# Side-chain swaps in a nanobody against a CHC2-type zinc finger protein

A tyrosine on a beta strand, with a phenylalanine two positions along and a glycine-rich stretch nearby, marked this site on a CHC2-type zinc finger domain-containing protein from the Chryseobacterium group. The binder was a nanobody with three binding loops, CDR1 to CDR3. All structures and binding outcomes here came from computation, and none was measured.

Target sequence: MNCIQFNSISLEEVLLSLGHLPTKQNEKEAWYLNPFANESQASFKINKSLNKWYLFSEGIGGNNTDFMKKYLNASVNEVLFWAEDQNFSSFQNQKFSNNKLENLSKTMRSLK

Starting nanobody: QVQLQESGGGLVQPGGSLRLSCAASGRTISDDIVSWFRQAPGKEREFVAVADGVDGNTFYADSVQGRFTVSRDDAKNTVYLQMNSLKPEDTAVYYCAIQTWEDISPDYKYWGQGTQVTVSA

Co-folded model of the target and the binder:
Amino acid sequence: MNCIQFNSISLEEVLLSLGHLPTKQNEKEAWYLNPFANESQASFKINKSLNKWYLFSEGIGGNNTDFMKKYLNASVNEVLFWAEDQNFSSFQNQKFSNNKLENLSKTMRSLK
Amino acid sequence: QVQLQESGGGLVQPGGSLRLSCAASGRTISDDIVSWFRQAPGKEREFVAVADGVDGNTFYADSVQGRFTVSRDDAKNTVYLQMNSLKPEDTAVYYCAIQTWEDISPDYKYWGQGTQVTVSA
């Protein structure tokens, strides 16, 4: 798995895998308690369509890789190693779709 | 070209007040995330306050909670930081910075030049 693939995984799914649930949400956004510290105020927001997050209590944000680097205090390679081991459903669905397209291409070429 | 210009800094006595302005040009910032940071000599830059233009939410660092207030005047494309009950520990260069949700990253792309605030007897 690379950063492009990991950053395409739903951040909601990433947060759920770590045991974080939203305090409120709608179709466009979701709010969470700060996943990096014990705070009573929901200061962490995600934009669902952009798949980006912002931590208002610290004035920082980013993508999935940026989130996990901070969460694990880890390098990009360590984050990607962790992500590969999690069996994210949206990543598995993406691999299935790509495999279908690749198999179709092979079938079309063999009919020549 | 996007530009941010802070103003309103100066020398003030402890317990005094100042209002900083962050005037933007080159884009409308009404929907942007606008943040205030500060840096004292020999220290790392630290978060002070933020306003999300989309939902109007504001957040403050613990060290300034209850003393500082962020506000905005969208007609002037300007964000303000009202600083009350100032302490010597608030002495720093204050910066405004903006991001859009599309451009969010750990590093802000657009920063102002900074304005000096000095709190001393």

Numbering runs sequentially along each chain, without an antibody scheme. Every swap was made in the binder, and each candidate was compared with the parent sequence, the best design up to that point.

Candidate 1. Trp101Gln replaced a CDR3 residue that lay against the target's Lys45, Asn47, Lys52, Trp53 and Tyr54. In predicted binding, the parent sequence had a large advantage. The candidate could not be placed reliably on the target. Tryptophan's broad ring can cover both aromatic neighbours and the carbon stems of lysines, which a smaller, polar glutamine probably could not.

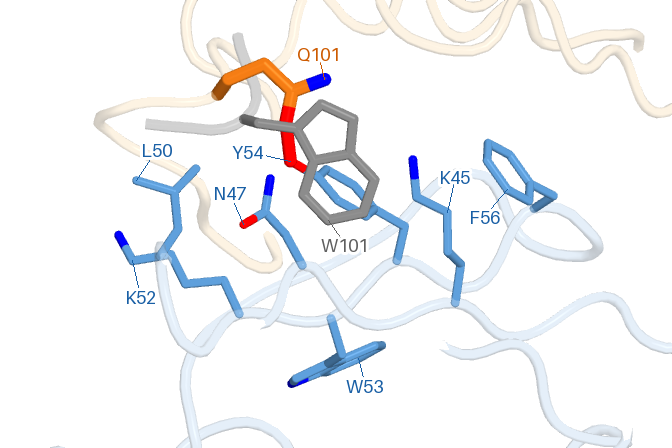
Trp101Gln near target Lys45, Asn47, Lys52, Trp53 and Tyr54, with the old side chain gray, the new one orange and target residues blue. These views use one predicted model apiece and draw its polar contacts as dashes; the description keeps to bonds found in a majority of the models.

Candidate 2. Ile33Leu + Asn57Asp changed a CDR1 residue resting on target Tyr54 and a CDR2 residue grazing target Trp31. The pair pushed predicted binding upward and entered the parent sequence. Leu33 reached both Tyr54 and Phe56, while Asp57 settled against Trp31. Leucine branches farther from the backbone, which may have helped it span both rings, but neither swap was tested alone.

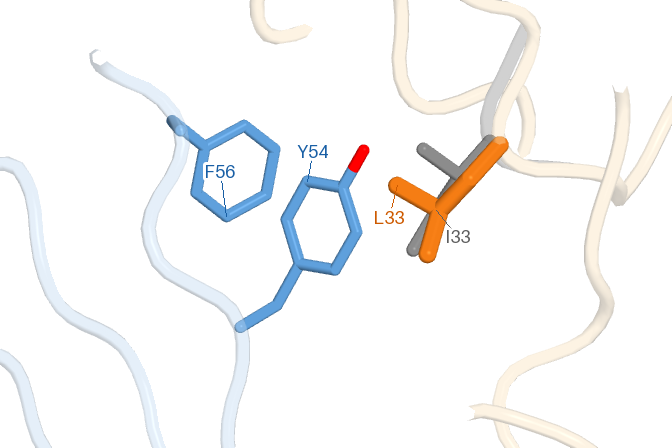
Ile33Leu beside target Tyr54 and Phe56.

Candidate 3. Pro106Asn + Tyr108Gln altered CDR3, where the proline touched target Asp66 and the tyrosine hydrogen-bonded to target Tyr54 and the backbone of target Gly59. The modelled interface became much weaker. Neither new residue held a steady contact, and a salt bridge gained between binder Asp57 and target Lys45 did not compensate. Losing a stiff proline and an aromatic ring together may have loosened the loop.

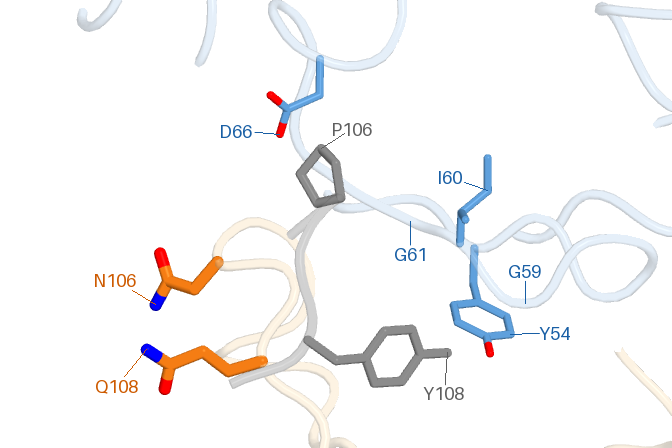
Pro106Asn + Tyr108Gln near target Tyr54, Gly59 and Asp66.

Candidate 4. Val50Tyr + Trp101Glu replaced the CDR2 valine lying on target Tyr54 and Phe56, along with the tryptophan beside target Lys45 and Lys52. The prediction favored the parent sequence by a wide margin. No dependable pose emerged. Glutamate might seem a natural partner for lysines, but it lacks the ring's flat surface. Crowding by Tyr50 could also have contributed.

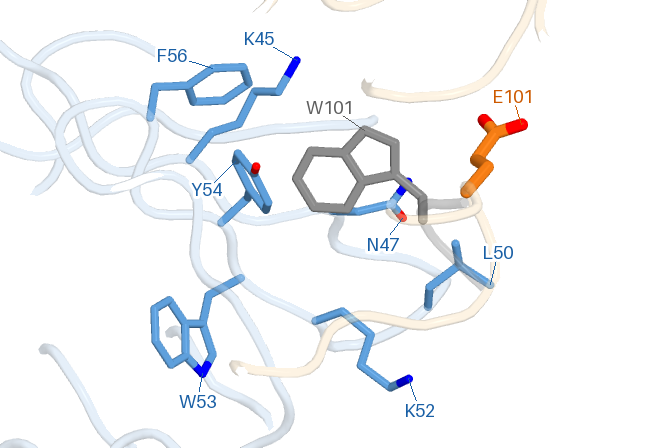
Trp101Glu, laid onto the parent's pose, near target Lys45, Lys52, Trp53 and Tyr54.

Candidate 5. Trp101Gln + Ile104Trp removed the same tryptophan and put one in place of the isoleucine that touched target Tyr54, Gly61 and Gly62. Predicted binding fell steeply, and the model found no convincing arrangement. A ring at 104 did not make up for the one lost at 101. Since Trp101Gln alone had been so damaging, this revealed little about Trp104 itself.

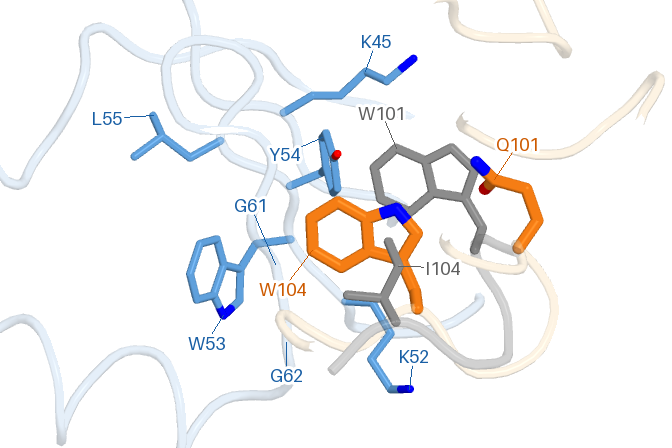
Trp101Gln + Ile104Trp, laid onto the parent's pose, near target Lys52, Tyr54, Gly61 and Gly62.

Candidate 6. Ile104Pro changed only that isoleucine, which bridged the target's Tyr54 and glycine pair. The interface was predicted to weaken. Pro104 touched Lys52 and both glycines and made a backbone hydrogen bond to Gly61, but no longer reached Tyr54. Although binder Gln99 picked up Tyr54, the binder's Glu102, Pro106 and Tyr108 each lost a contact, suggesting that proline had reshaped the loop.

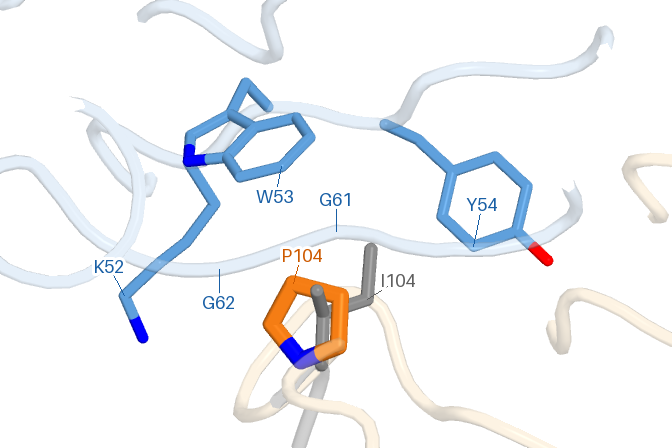
Ile104Pro near target Lys52, Tyr54, Gly61 and Gly62.

Candidate 7. Val50Trp + Phe59Leu swapped the valine on target Tyr54 and Phe56 and a CDR2 phenylalanine on target Trp31, Ser43 and Phe56. The computed advantage went to the parent sequence. The nanobody shifted: Trp50 met Trp31 and Phe56, Leu59 met Gln41 and Ser43, and the binder's framework residue Phe47 left target Glu58 and Gly59. The tryptophan was plausibly too bulky for valine's space.

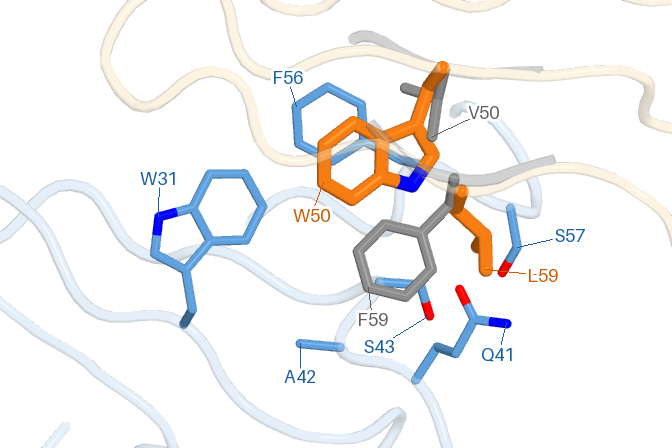
Val50Trp + Phe59Leu, with the old binder laid onto the new pose, near target Trp31, Gln41, Ser43 and Phe56.

Candidate 8. Val50Thr exchanged one methyl group for a hydroxyl in the side chain facing target Tyr54 and Phe56. This moved predicted binding downward. Thr50 touched the same two rings, so the contacts alone did not explain the loss. With shape nearly unchanged, the likely cost was burying a polar group against a greasy surface.

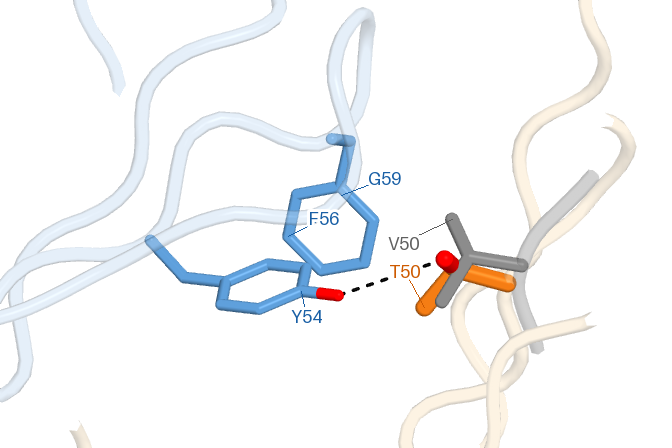
Val50Thr beside target Tyr54 and Phe56.

Candidate 9. Ser105Gln + Tyr108Gly replaced a serine brushing target Gly61 and Gly62 and the tyrosine bonded to target Tyr54 and Gly59. The modelled interface became weaker. Gln105 made only glancing contacts and Gly108 no steady ones, though binder Lys109 gained a hydrogen bond to the backbone of target Gly59. As in candidate 3, losing Tyr108 was a plausible but unisolated cause.

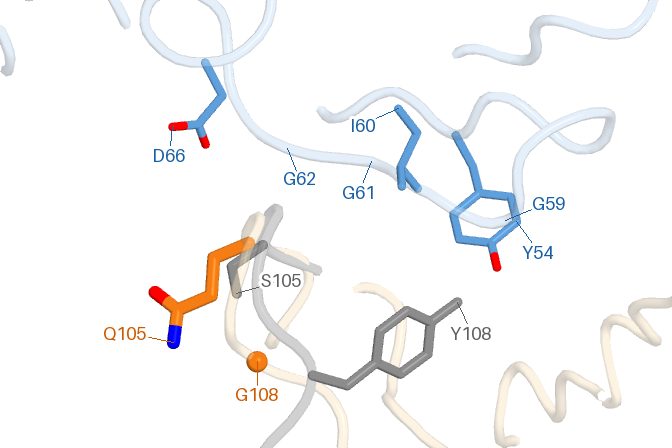
Ser105Gln + Tyr108Gly near target Tyr54, Gly59, Gly61 and Gly62.

Candidate 10. Lys109Tyr changed a CDR3 residue with no lasting target contact. Predicted binding favored the candidate, which became the parent sequence. Tyr109 hydrogen-bonded to the backbone of target Gly59, while binder Ile104 gained target Lys52 and binder Pro106 gained target Ile60. The binder's Tyr108 lost both its hydrogen bonds and Ser35 lost its bond to Tyr54. Those bonds were apparently dispensable once the loop could settle differently.

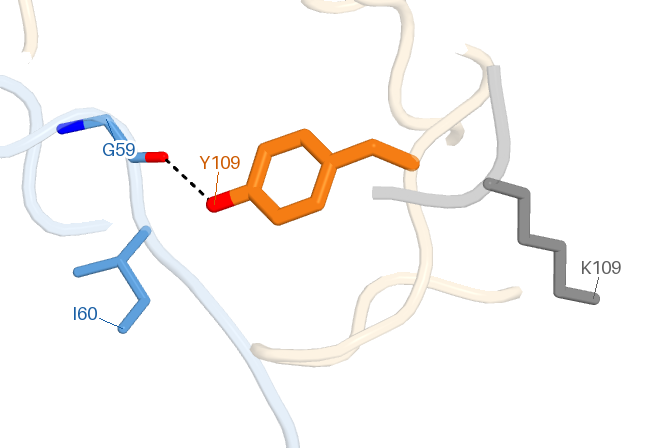
Lys109Tyr beside target Gly59 and Ile60.

Candidate 11. Asp103Ser + Ile104Pro replaced an aspartate skimming target Lys52 and the isoleucine now touching target Lys52, Tyr54, Gly61 and Gly62. Expected binding dropped sharply, and no reliable pose was found. Proline at 104 had already done harm alone, making it the likelier culprit, though the serine or the changed parent may have deepened the loss.

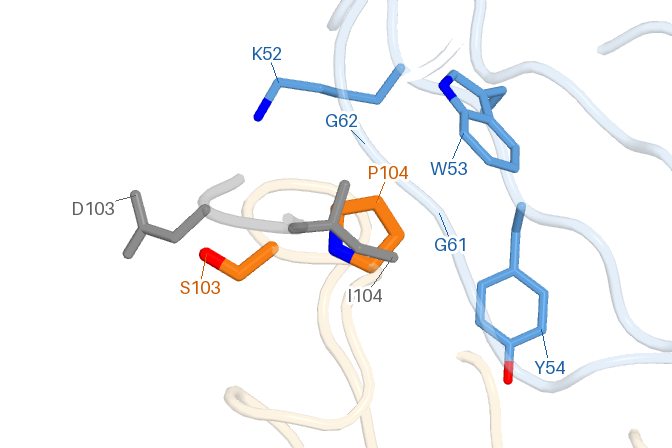
Asp103Ser + Ile104Pro near target Lys52, Tyr54, Gly61 and Gly62.

Candidate 12. Phe59Gly + Asp103Ile removed the ring lying on target Trp31, Ser43 and Phe56 and the charge near target Lys52. The predicted interface became stronger, and both swaps were carried forward. The binder's new Gly59 only grazed Phe56 and Ile103 only grazed Lys52, but binder Phe47 now packed against Phe56. Removing one side chain may have let another fit better, though the pairing left the credit uncertain.

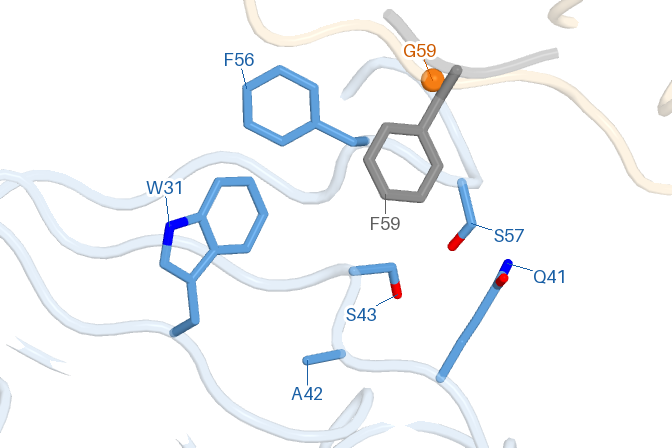
Phe59Gly near target Trp31, Ser43 and Phe56.

Candidate 13. Thr58Val + Glu102Leu changed a threonine at the edge of target Phe56 and a glutamate that touched target Leu50 and made a backbone hydrogen bond to target Lys52. In predicted binding it was roughly a tie, so the parent sequence stayed. Val58 remained peripheral, and Leu102 kept the backbone bond but lost Leu50. That bond needs no particular side chain, which may explain the tolerance.

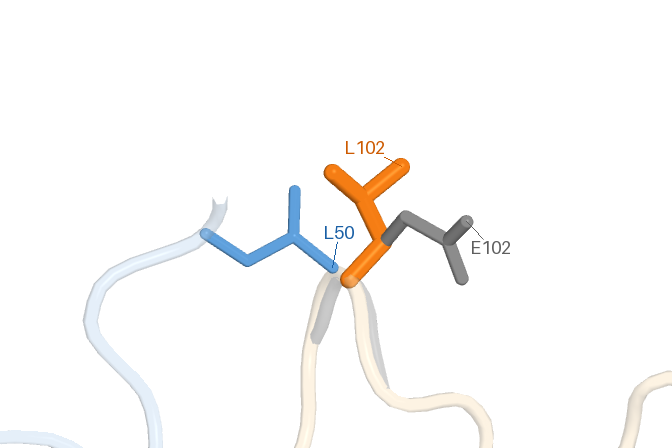
Glu102Leu beside target Leu50.

Candidate 14. Val50Trp + Gly59His enlarged the valine on target Tyr54 and Phe56 and the glycine just brushing Phe56. Together they drove predicted binding far downward, leaving no trustworthy pose. Two added rings probably overcrowded the surface around Phe56, consistent with the shift seen when Trp50 appeared in candidate 7.

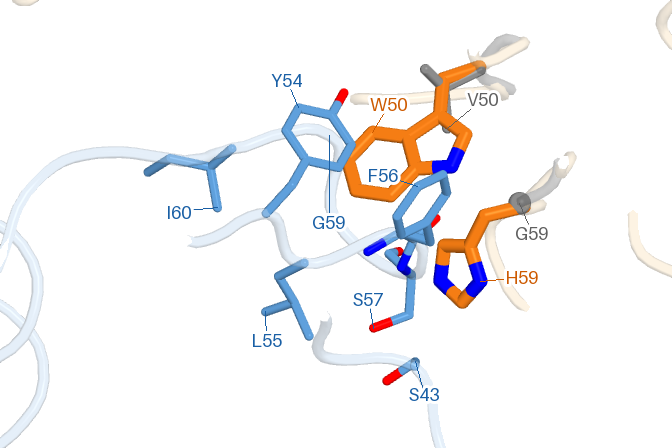
Val50Trp + Gly59His, laid onto the parent's pose, near target Tyr54, Phe56 and Ser57.

Candidate 15. Leu33Phe + Ser105Arg replaced the leucine on target Tyr54 and Phe56 and the serine lightly touching target Gly61, Gly62 and Asp66. The modelled interface became neither clearly stronger nor weaker, and the pair was not kept. Phe33 touched the same rings, and Arg105 formed a salt bridge with Asp66. Exposed salt bridges often add little because water competes for both charges, which may have applied here.

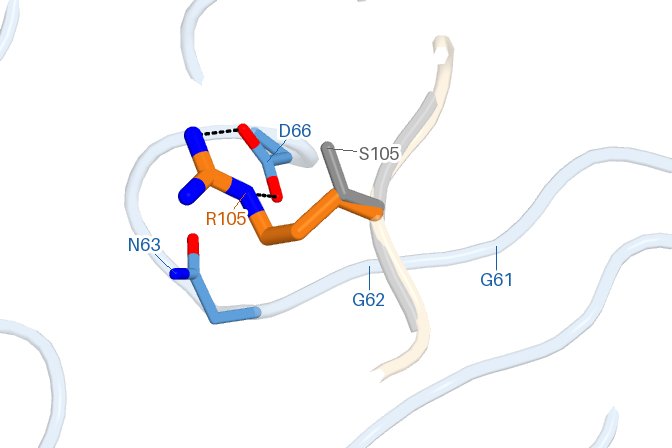
Ser105Arg near target Gly61, Gly62 and Asp66.

Candidate 16. Gly59Ser added a small side chain where the binder only grazed target Phe56. The parent sequence held the predicted advantage. Ser59 packed against Phe56 and hydrogen-bonded to its backbone, but binder Phe47 lost its contact with that residue. The new bond seemed a poor trade, supporting the idea that glycine helped by leaving room.

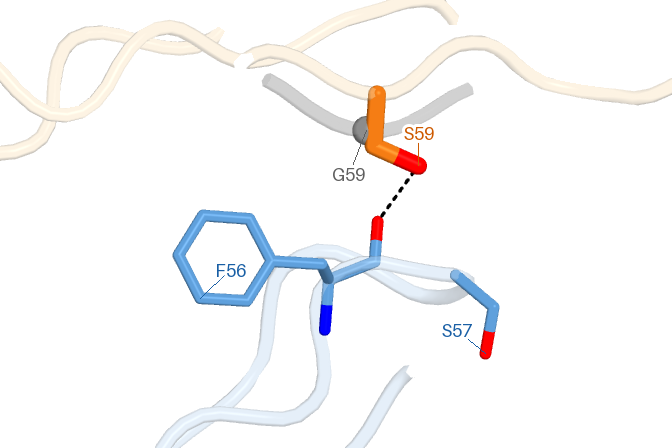
Gly59Ser beside target Phe56 and Ser57.

Candidate 17. Leu33Phe + Ile103Asp changed the leucine on target Tyr54 and Phe56 and restored aspartate where isoleucine skimmed target Lys52. Predicted binding went essentially nowhere, and the parent sequence remained. Phe33 again met both rings, while Asp103 had no steady partner. Unless the swaps cancelled out, position 103 mattered little, pointing to Phe59Gly as the likelier source of the gain in candidate 12.

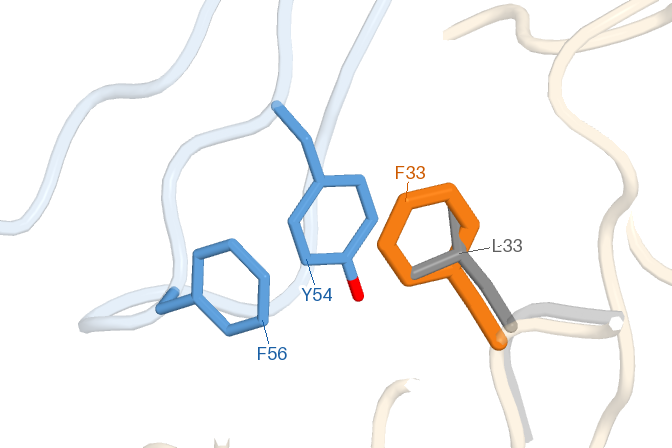
Leu33Phe beside target Tyr54 and Phe56.

The best design overall was candidate 12, carrying Ile33Leu + Asn57Asp + Phe59Gly + Asp103Ile + Lys109Tyr. It was predicted to bind far better than the starting nanobody, with a confidently modelled interface.

Final nanobody: QVQLQESGGGLVQPGGSLRLSCAASGRTISDDLVSWFRQAPGKEREFVAVADGVDGDTGYADSVQGRFTVSRDDAKNTVYLQMNSLKPEDTAVYYCAIQTWEIISPDYYYWGQGTQVTVSA

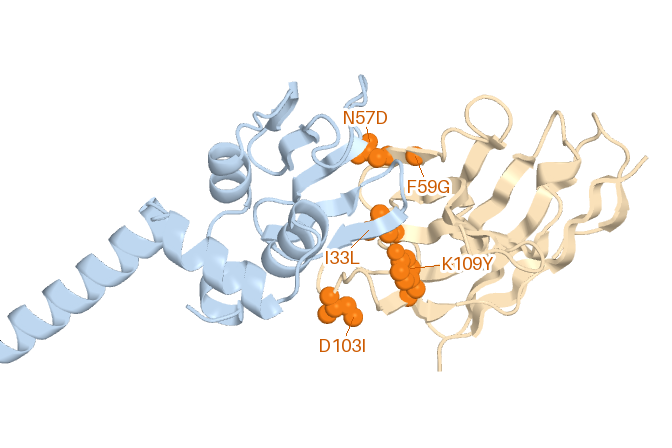
The final complex, with the target pale blue, the binder pale orange and side chains that differ from the start as orange spheres.

The predictions favored a binder that covered the target's Tyr54 and Phe56 with well-fitted nonpolar side chains: leucine or phenylalanine at 33, valine at 50, and framework Phe47, apparently given room by glycine at 59. In CDR3 they favored tryptophan at 101 across the target's Lys45 to Tyr54 strands, isoleucine at 104 over target Gly61 and Gly62, and tyrosine at 109 bonding to the backbone of target Gly59. Binder Pro106 and Tyr108 seemed worth keeping, though neither was tested alone. The binder's Asp52, Asp55 and Asp57 all paired with target Lys45 in the final model, although the last two also sat near the like charge of target Glu29.

The models disfavored polar replacements for Trp101, proline at 104, a hydroxyl at 50, and even a small side chain in place of the binder's Gly59. Large rings at 50 appeared only in candidates predicted to be weaker. Binder positions 58, 102, 103 and 105 looked more forgiving, and an extra hydrogen bond or salt bridge was not by itself enough to improve predicted binding.